An antibody facing the REM-1 domain of a protein kinase C-like protein from Cochliobolus heterostrophus has a mixed chemical problem. The site is mostly helical, and its greasy side chains sit among acids and bases. Covering the grease pays, but stripping water from a charge costs energy.

The target: KYDTPHLGPRIQLMLTQLEFKLSVEKQYKDGIEKMVRLYQMEGDRKSKQDAEAKRIESNQKIQLLKHSLKRYEDLHVD

The starting antibody Fv: VH: QVELVQSGAEVKKPGESLKISCKGSGYNFIYFLIGWVRQAPGKGLEWMGIILPGDSLIRYSPSFQGQVTISADKSISTAYLQWSSLKASDTAMYYCATDLQSSNGKDYWGQGTLVTVSS VL: DIALTQPASVSGSPGQSITISCTGTSSDIGDDDYVSWYQQHPGKAPKLMIYDVSKRPSGVSNRFSGSKSGNTASLTISGLQAEDEADYYCSSIDGSHSVYVFGGGTKLTVL

The two are predicted to dock like this:
Amino acid sequence: KYDTPHLGPRIQLMLTQLEFKLSVEKQYKDGIEKMVRLYQMEGDRKSKQDAEAKRIESNQKIQLLKHSLKRYEDLHVD
Amino acid sequence: QVELVQSGAEVKKPGESLKISCKGSGYNFIYFLIGWVRQAPGKGLEWMGIILPGDSLIRYSPSFQGQVTISADKSISTAYLQWSSLKASDTAMYYCATDLQSSNGKDYWGQGTLVTVSS
Amino acid sequence: DIALTQPASVSGSPGQSITISCTGTSSDIGDDDYVSWYQQHPGKAPKLMIYDVSKRPSGVSNRFSGSKSGNTASLTISGLQAEDEADYYCSSIDGSHSVYVFGGGTKLTVL
């Protein structure tokens, strides 16, 4: 990795940014899950399918953000 | 900080159209649900519908399906509630909120828009 | 057509505890853990006081607590204060009817 006097602050900035992005994505997932719950009637099938696809996408993004966060946490020297 | 600012009070006649707005700031507008709630004078709260603006996913309360239109303009972080032909029974306070049934302890409400419909 | 039933009014004296009930069905209260409570002062927007049956948002006094038994949710306010005088609404998501539902509201009067 980088062995410079500024590396620690850069890692900390990335941790902060990743934590924020993860928080926002979790809130989005919460909203999309509510939409899925609200699309349970027979006439809602297409909307439910669309919402389900977005829920799956959001779950995948959350997992990638968690993985990235863990990797940057392992780089933290303080 | 997170803020929802609604358009000003409206005085209308039956049969007129109306579009009221709810502008969000201090957060990423497209990722959060916006719900609309009606409160007739002296009455309780009624759910009208919700929108997830980034995906244009909309769910109306059955009582309001076909009676109003919910929409959003992502470029100006604004949600809308619209009537094509107002009735006297539409007289009420209308609120927008970011997450009507919060599951993470975060919801924000606009200040309300009073709509008065009288002949 | 599903409505959550609340008493129209409840009263108490400063320092006392009071409980506001919210009765529904298995499809909204009984089987669901998404019960919320809102406080509304005259002329103001509602404020979330309790979510997920019993959780308090940051900044809400621990004098407010929520619980559920069967098809009835309860909001308890301990150490009643004058500023608690307001209307209180319960709400839930009714999974069977794919709707949000609100209770009819309860006016709390302090002394």
């Amino acid at each position: 990795k980088y062995d410079t006097p500024h590396l620690g602050p850069r890692i900390q900035l990335m941790l902060t940014q990743l934590e924020f992005k993860l928080s926002v994505e979790k809130q989005y997932k919460d909203g999309i899950e509510k939409m899925v719950r609200l699309y349970q009637m027979e006439g809602d099938r297409k909307s439910k399918q669309d919402a389900e696809a977005k829920r799956i996408e959001s779950n995948q993004k959350i997992q990638l953000l968690k993985h990235s966060l863990k990797r940057y946490e392992d780089l933290h020297v303080d | 900080q997170v803020e929802l600012v609604q358009s000003g009070a409206e005085v209308k006649k039956p049969g007129e159209s109306l579009k009221i707005s709810c502008k969000g700031s201090g957060y990423n507008f497209i990722y959060f649900l916006i719900g609309w709630v009606r409160q007739a004078p002296g009455k309780g709260l009624e759910w009208m519908g919700i929108i997830l603006p980034g995906d244009s996913l909309i769910r109306y309360s059955p009582s309001f399906q076909g009676q109003v239109t919910i929409s959003a303009d992502k470029s100006i972080s604004t949600a809308y509630l619209q009537w094509s032909s107002l009735k006297a029974s539409d007289t009420a306070m209308y609120y927008c909120a970011t997450d009507l049934q919060s599951s993470n302890g975060k919801d924000y409400w606009g200040q309300g828009t009073l709509v008065t419909v009288s002949s | 057509d599903i409505a959550l039933t609340q008493p129209a009014s409840v009263s108490g004296s400063p320092g006392q505890s009071i409980t506001i009930s919210c009765t529904g069905t298995s499809s909204d209260i009984g089987d669901d853990d998404y019960v919320s409570w809102y406080q509304q002062h005259p002329g103001k927007a509602p404020k979330l006081m309790i979510y997920d049956v019993s959780k308090r948002p940051s900044g809400v006094s621990n004098r407010f607590s929520g619980s559920k038994s069967g098809n009835t949710a309860s909001l308890t306010i301990s150490g009643l204060q004058a500023e608690d005088e307001a209307d209180y609404y319960c709400s839930s998501i009714d999974g069977s009817h794919s709707v949000y539902v609100f209770g009819g509201g309860t006016k709390l009067t302090v002394l």

All structures and outcomes are computed rather than measured, with binding judged from modelled complexes. Antibody residues are labelled heavy or light and numbered sequentially along each chain. Each design adds a substitution to the reference, the best design so far.

Q: Heavy I58, in CDR-H2, makes a backbone hydrogen bond to target Y39. Judge heavy I58W: does predicted binding drop?

A: No, it holds steady, and the reference stays. The bond survives, as suits a contact that needs no particular side chain.

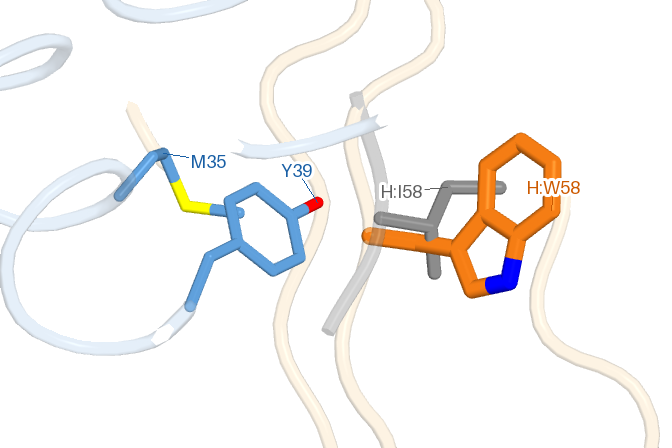
Heavy I58W with target M35 and Y39, showing the old side chain in gray, the new in orange and target residues in blue. These views use one predicted model apiece and draw its polar contacts as dashes; the text counts only contacts that most of the models share.

Q: Heavy D55, in CDR-H2, lies against target Y28 and K54, hydrogen-bonding to the first and forming a salt bridge with the second. Is heavy D55Y likely to make the antibody stickier?

A: No, it is predicted to be far less sticky, and is dropped. The antibody has no reliable placement, so we can only guess that the ring is too bulky here.

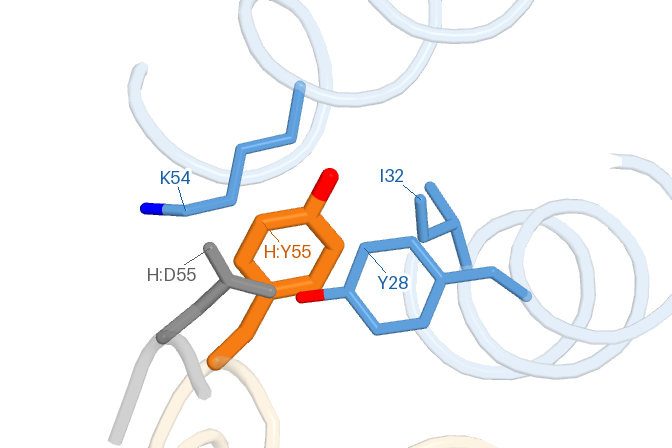
Heavy D55Y with target Y28, I32 and K54.

Q: Light G95, in CDR-L3, has no consistent contact with the target. May I ask whether light G95S is bad news for binding?

A: Neither good nor bad, the prediction says, so glycine stays. Serine also finds no lasting partner, which probably explains the tie.

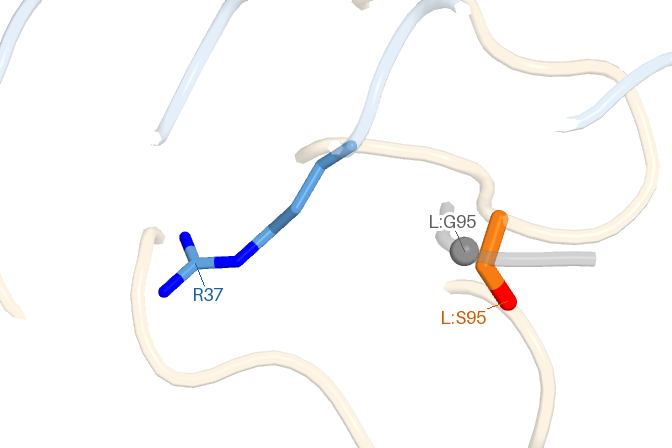
Light G95S with target R37.

Q: Heavy L57, in CDR-H2, rests on target M35 and A51. What does heavy L57W do to predicted affinity?

A: Lowers it sharply, so leucine stays. No trustworthy arrangement of the complex emerges. Tryptophan may overfill a space that fits leucine.

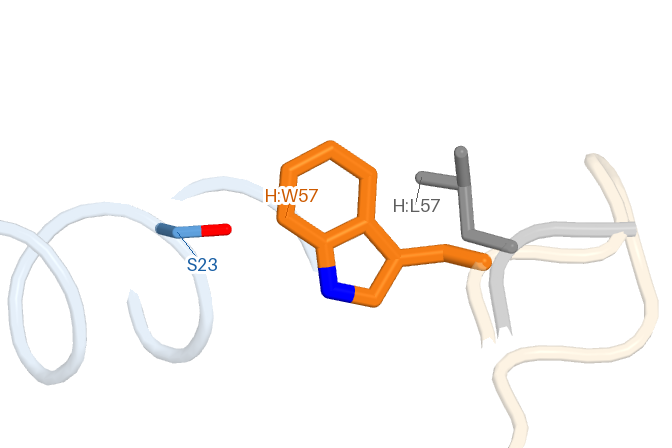
Heavy L57W with target S23, the old binder laid onto the new pose.

Q: Light Y34, in CDR-L1, leans on target R37. Does light Y34W make the antibody stickier?

A: No, it is modelled as about equally sticky and is not kept. Tryptophan touches target E33, K34 and R37 and hydrogen-bonds to target D30. Heavy D55 and R59 lose some packing, perhaps cancelling the gain.

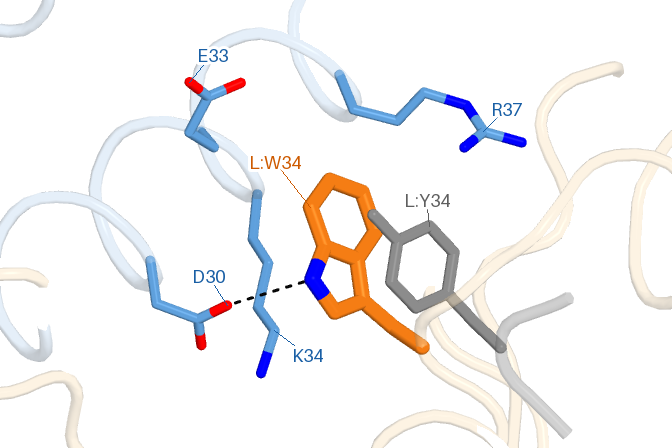
Light Y34W with target D30, E33, K34 and R37.

Q: Back at heavy D55, with its bonds to target Y28 and K54, is heavy D55A affinity-enhancing, affinity-reducing or neutral?

A: Affinity-enhancing in the prediction, and this becomes the reference. The salt bridge goes, but alanine still touches both residues, and the backbones of heavy G54 and A55 now hydrogen-bond to target Y28. A smaller side chain plausibly lets the loop settle closer.

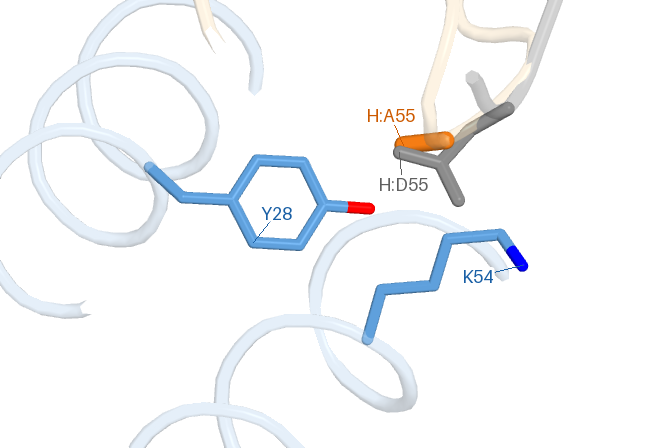
Heavy D55A with target Y28 and K54.

Q: Heavy I58 still has its backbone bond to target Y39. Judge heavy I58T: does predicted binding fall?

A: No, it holds level, and isoleucine stays. Threonine keeps the bond just as tryptophan does, suggesting that the backbone does the work.

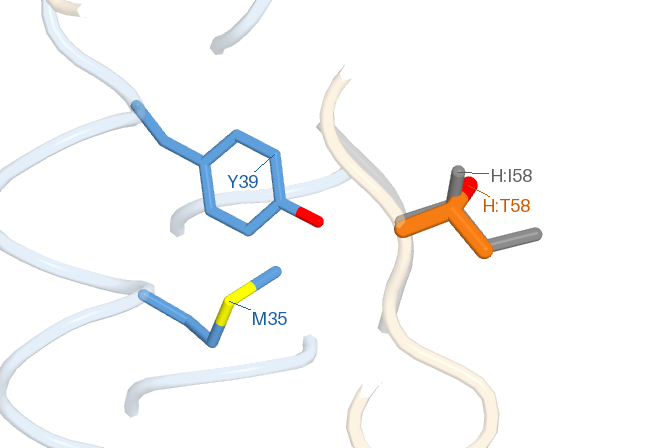
Heavy I58T with target M35 and Y39.

Q: Heavy A55 nestles against target Y28 and K54. Is heavy A55R likely to make the antibody stickier?

A: No, far less sticky by prediction, so alanine stays. The complex cannot be placed with confidence. Target K54 might repel arginine, but bulk would explain the tyrosine result too.

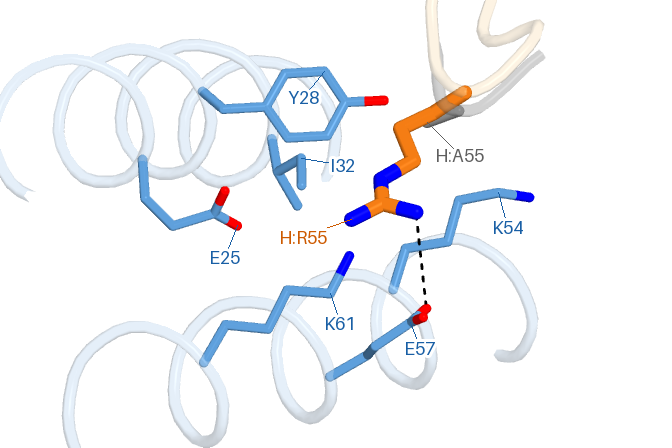
Heavy A55R with target residues including Y28, I32 and K54.

Q: Light V99, in CDR-L3, only grazes target L38. Might light V99L be bad news for binding?

A: Yes, predicted binding is worse, and valine stays. Leucine likewise just brushes target L38, while neighbouring light Y100 loses its contact with that residue. The longer side chain may disturb the loop.

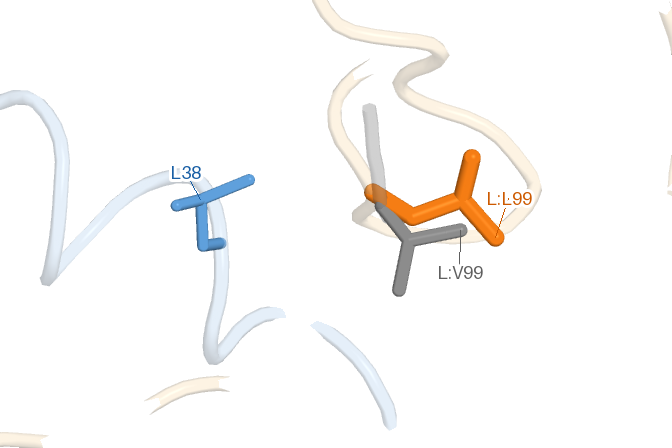
Light V99L with target L38.

Q: Light I93, also in CDR-L3, sits against target R37 and L38. What does light I93F do to predicted affinity?

A: Raises it, giving a new reference. Phenylalanine keeps both partners, and its flat ring may cover them better. Elsewhere, heavy L52 reaches target M35 and heavy S103 bonds to target D30, though heavy I50 leaves target L38.

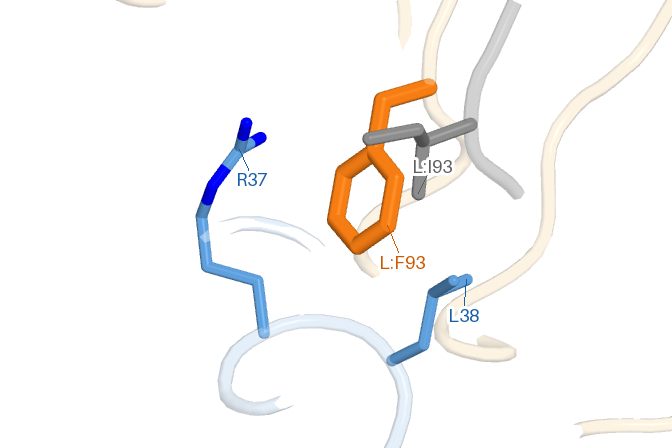
Light I93F with target R37 and L38.

Q: Heavy N28, in CDR-H1, touches target V24. Does heavy N28Y make the antibody stickier?

A: No, computed binding is about the same, and the reference stands. Tyrosine adds contact with target F20, but the bond from heavy S103 to target D30 disappears, a possible trade-off.

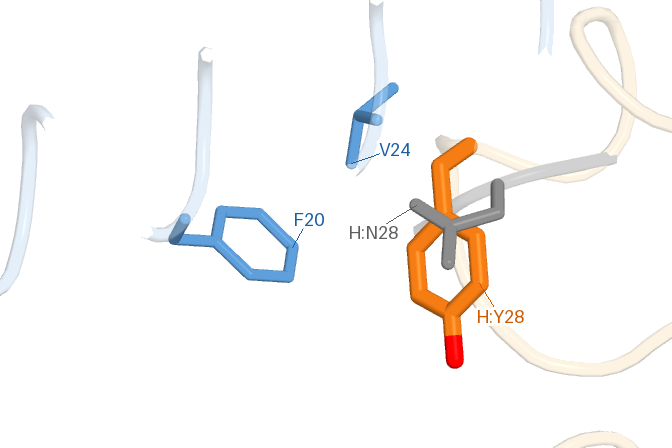
Heavy N28Y with target F20 and V24.

Q: Heavy S103, in CDR-H3, hydrogen-bonds to target D30. How would you categorise heavy S103N: enhancing, reducing or neutral?

A: Neutral for predicted affinity, so serine stays. Asparagine makes the same bond and seems an equivalent donor.

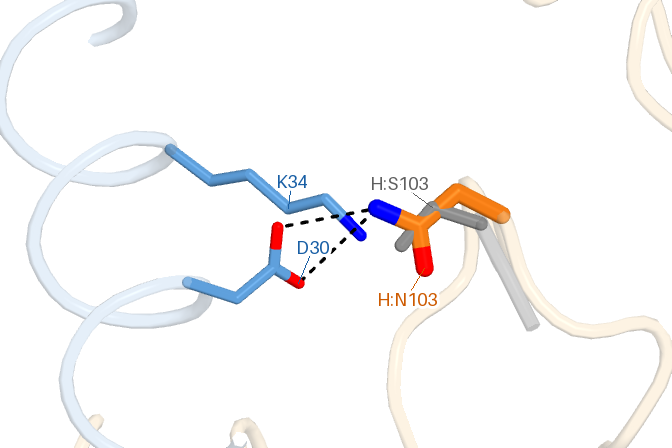
Heavy S103N with target D30 and K34.

Q: Heavy F32, in CDR-H1, lies against target Q27. Judge heavy F32Y: does predicted binding drop?

A: No, it holds steady, and the reference is unchanged. The ring still meets target Q27, and the added hydroxyl apparently contributes little.

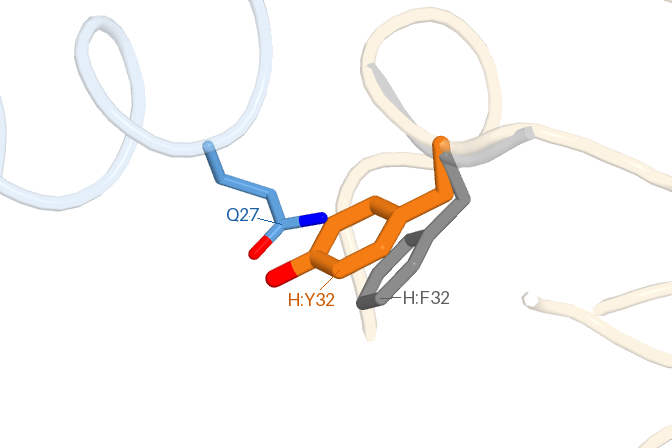
Heavy F32Y with target Q27.

Q: Heavy G54, in CDR-H2, bonds through its backbone to target Y28. Is heavy G54F likely to make the antibody stickier?

A: Yes, slightly stickier by prediction, and it becomes the reference. Phenylalanine presses against target Y28, while heavy positions 54 and 55 both lose their backbone bonds to it. Aromatic packing may narrowly outweigh that loss.

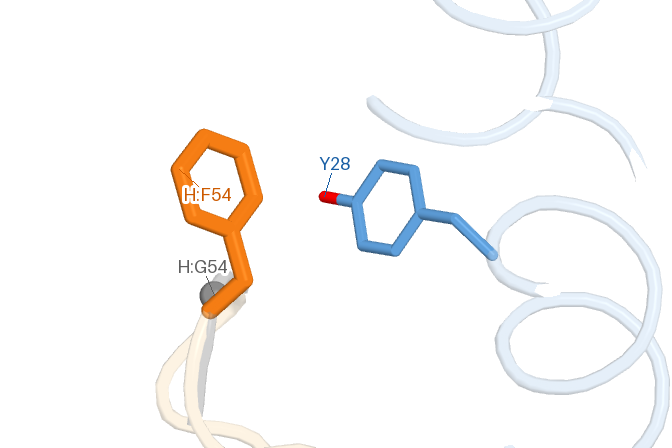
Heavy G54F with target Y28.

Q: Heavy S103 still bonds to target D30. May I ask whether heavy S103E is bad news for binding?

A: Yes, mildly bad news in the prediction, so it is dropped. Glutamate touches target K34 and forms a salt bridge with target R37, but brings negative charge near target D30. Heavy D99 also loses its bridge to target K34. These costs probably just exceed the gains.

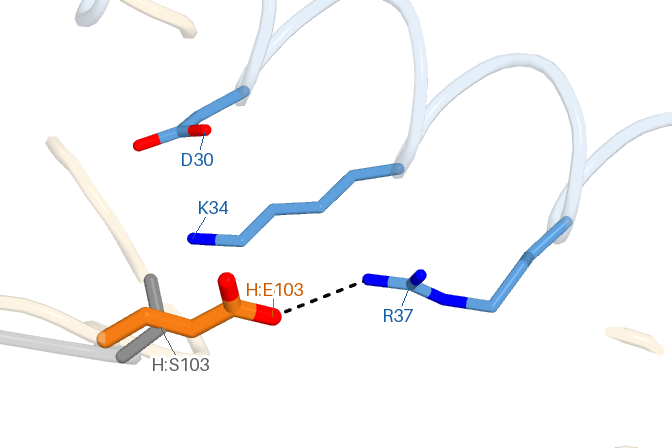
Heavy S103E with target D30, K34 and R37.

The best design combines heavy G54F/D55A with light I93F. It is predicted to bind far better than the start, with a confidently modelled interface.

Its sequence: VH: QVELVQSGAEVKKPGESLKISCKGSGYNFIYFLIGWVRQAPGKGLEWMGIILPFASLIRYSPSFQGQVTISADKSISTAYLQWSSLKASDTAMYYCATDLQSSNGKDYWGQGTLVTVSS VL: DIALTQPASVSGSPGQSITISCTGTSSDIGDDDYVSWYQQHPGKAPKLMIYDVSKRPSGVSNRFSGSKSGNTASLTISGLQAEDEADYYCSSFDGSHSVYVFGGGTKLTVL

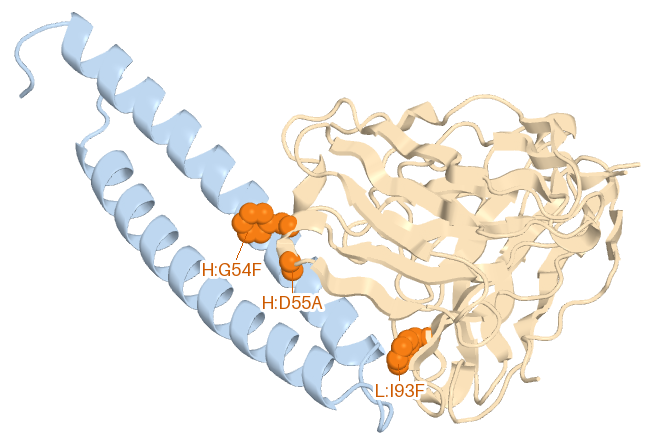
The whole final complex, with the target in pale blue, the binder in pale orange and side chains that differ from the start as orange spheres.

The predictions favor a well-fitted hydrophobic centre. Aliphatic heavy L33, I50, L52 and L57 gather around target M35, while aromatic heavy W47, light F93 and light Y100 cover target L38. Around target Y28, they favor a small residue at heavy 55 and, slightly, a ring at heavy 54, alongside heavy Y31.

Polar contacts complete the modelled interface. Heavy D99 pairs with target K34 and heavy R59 with target D44, the heavy 58 backbone bonds to target Y39, and a neutral donor at heavy 103 suits target D30.

The predictions disfavor bulk at heavy 55, tryptophan at heavy 57, leucine at light 99 and, mildly, an acid at heavy 103. Extra contacts alone, as at light 34 and heavy 28, bring no expected gain, so the fit of a side chain appears to matter more than its reach.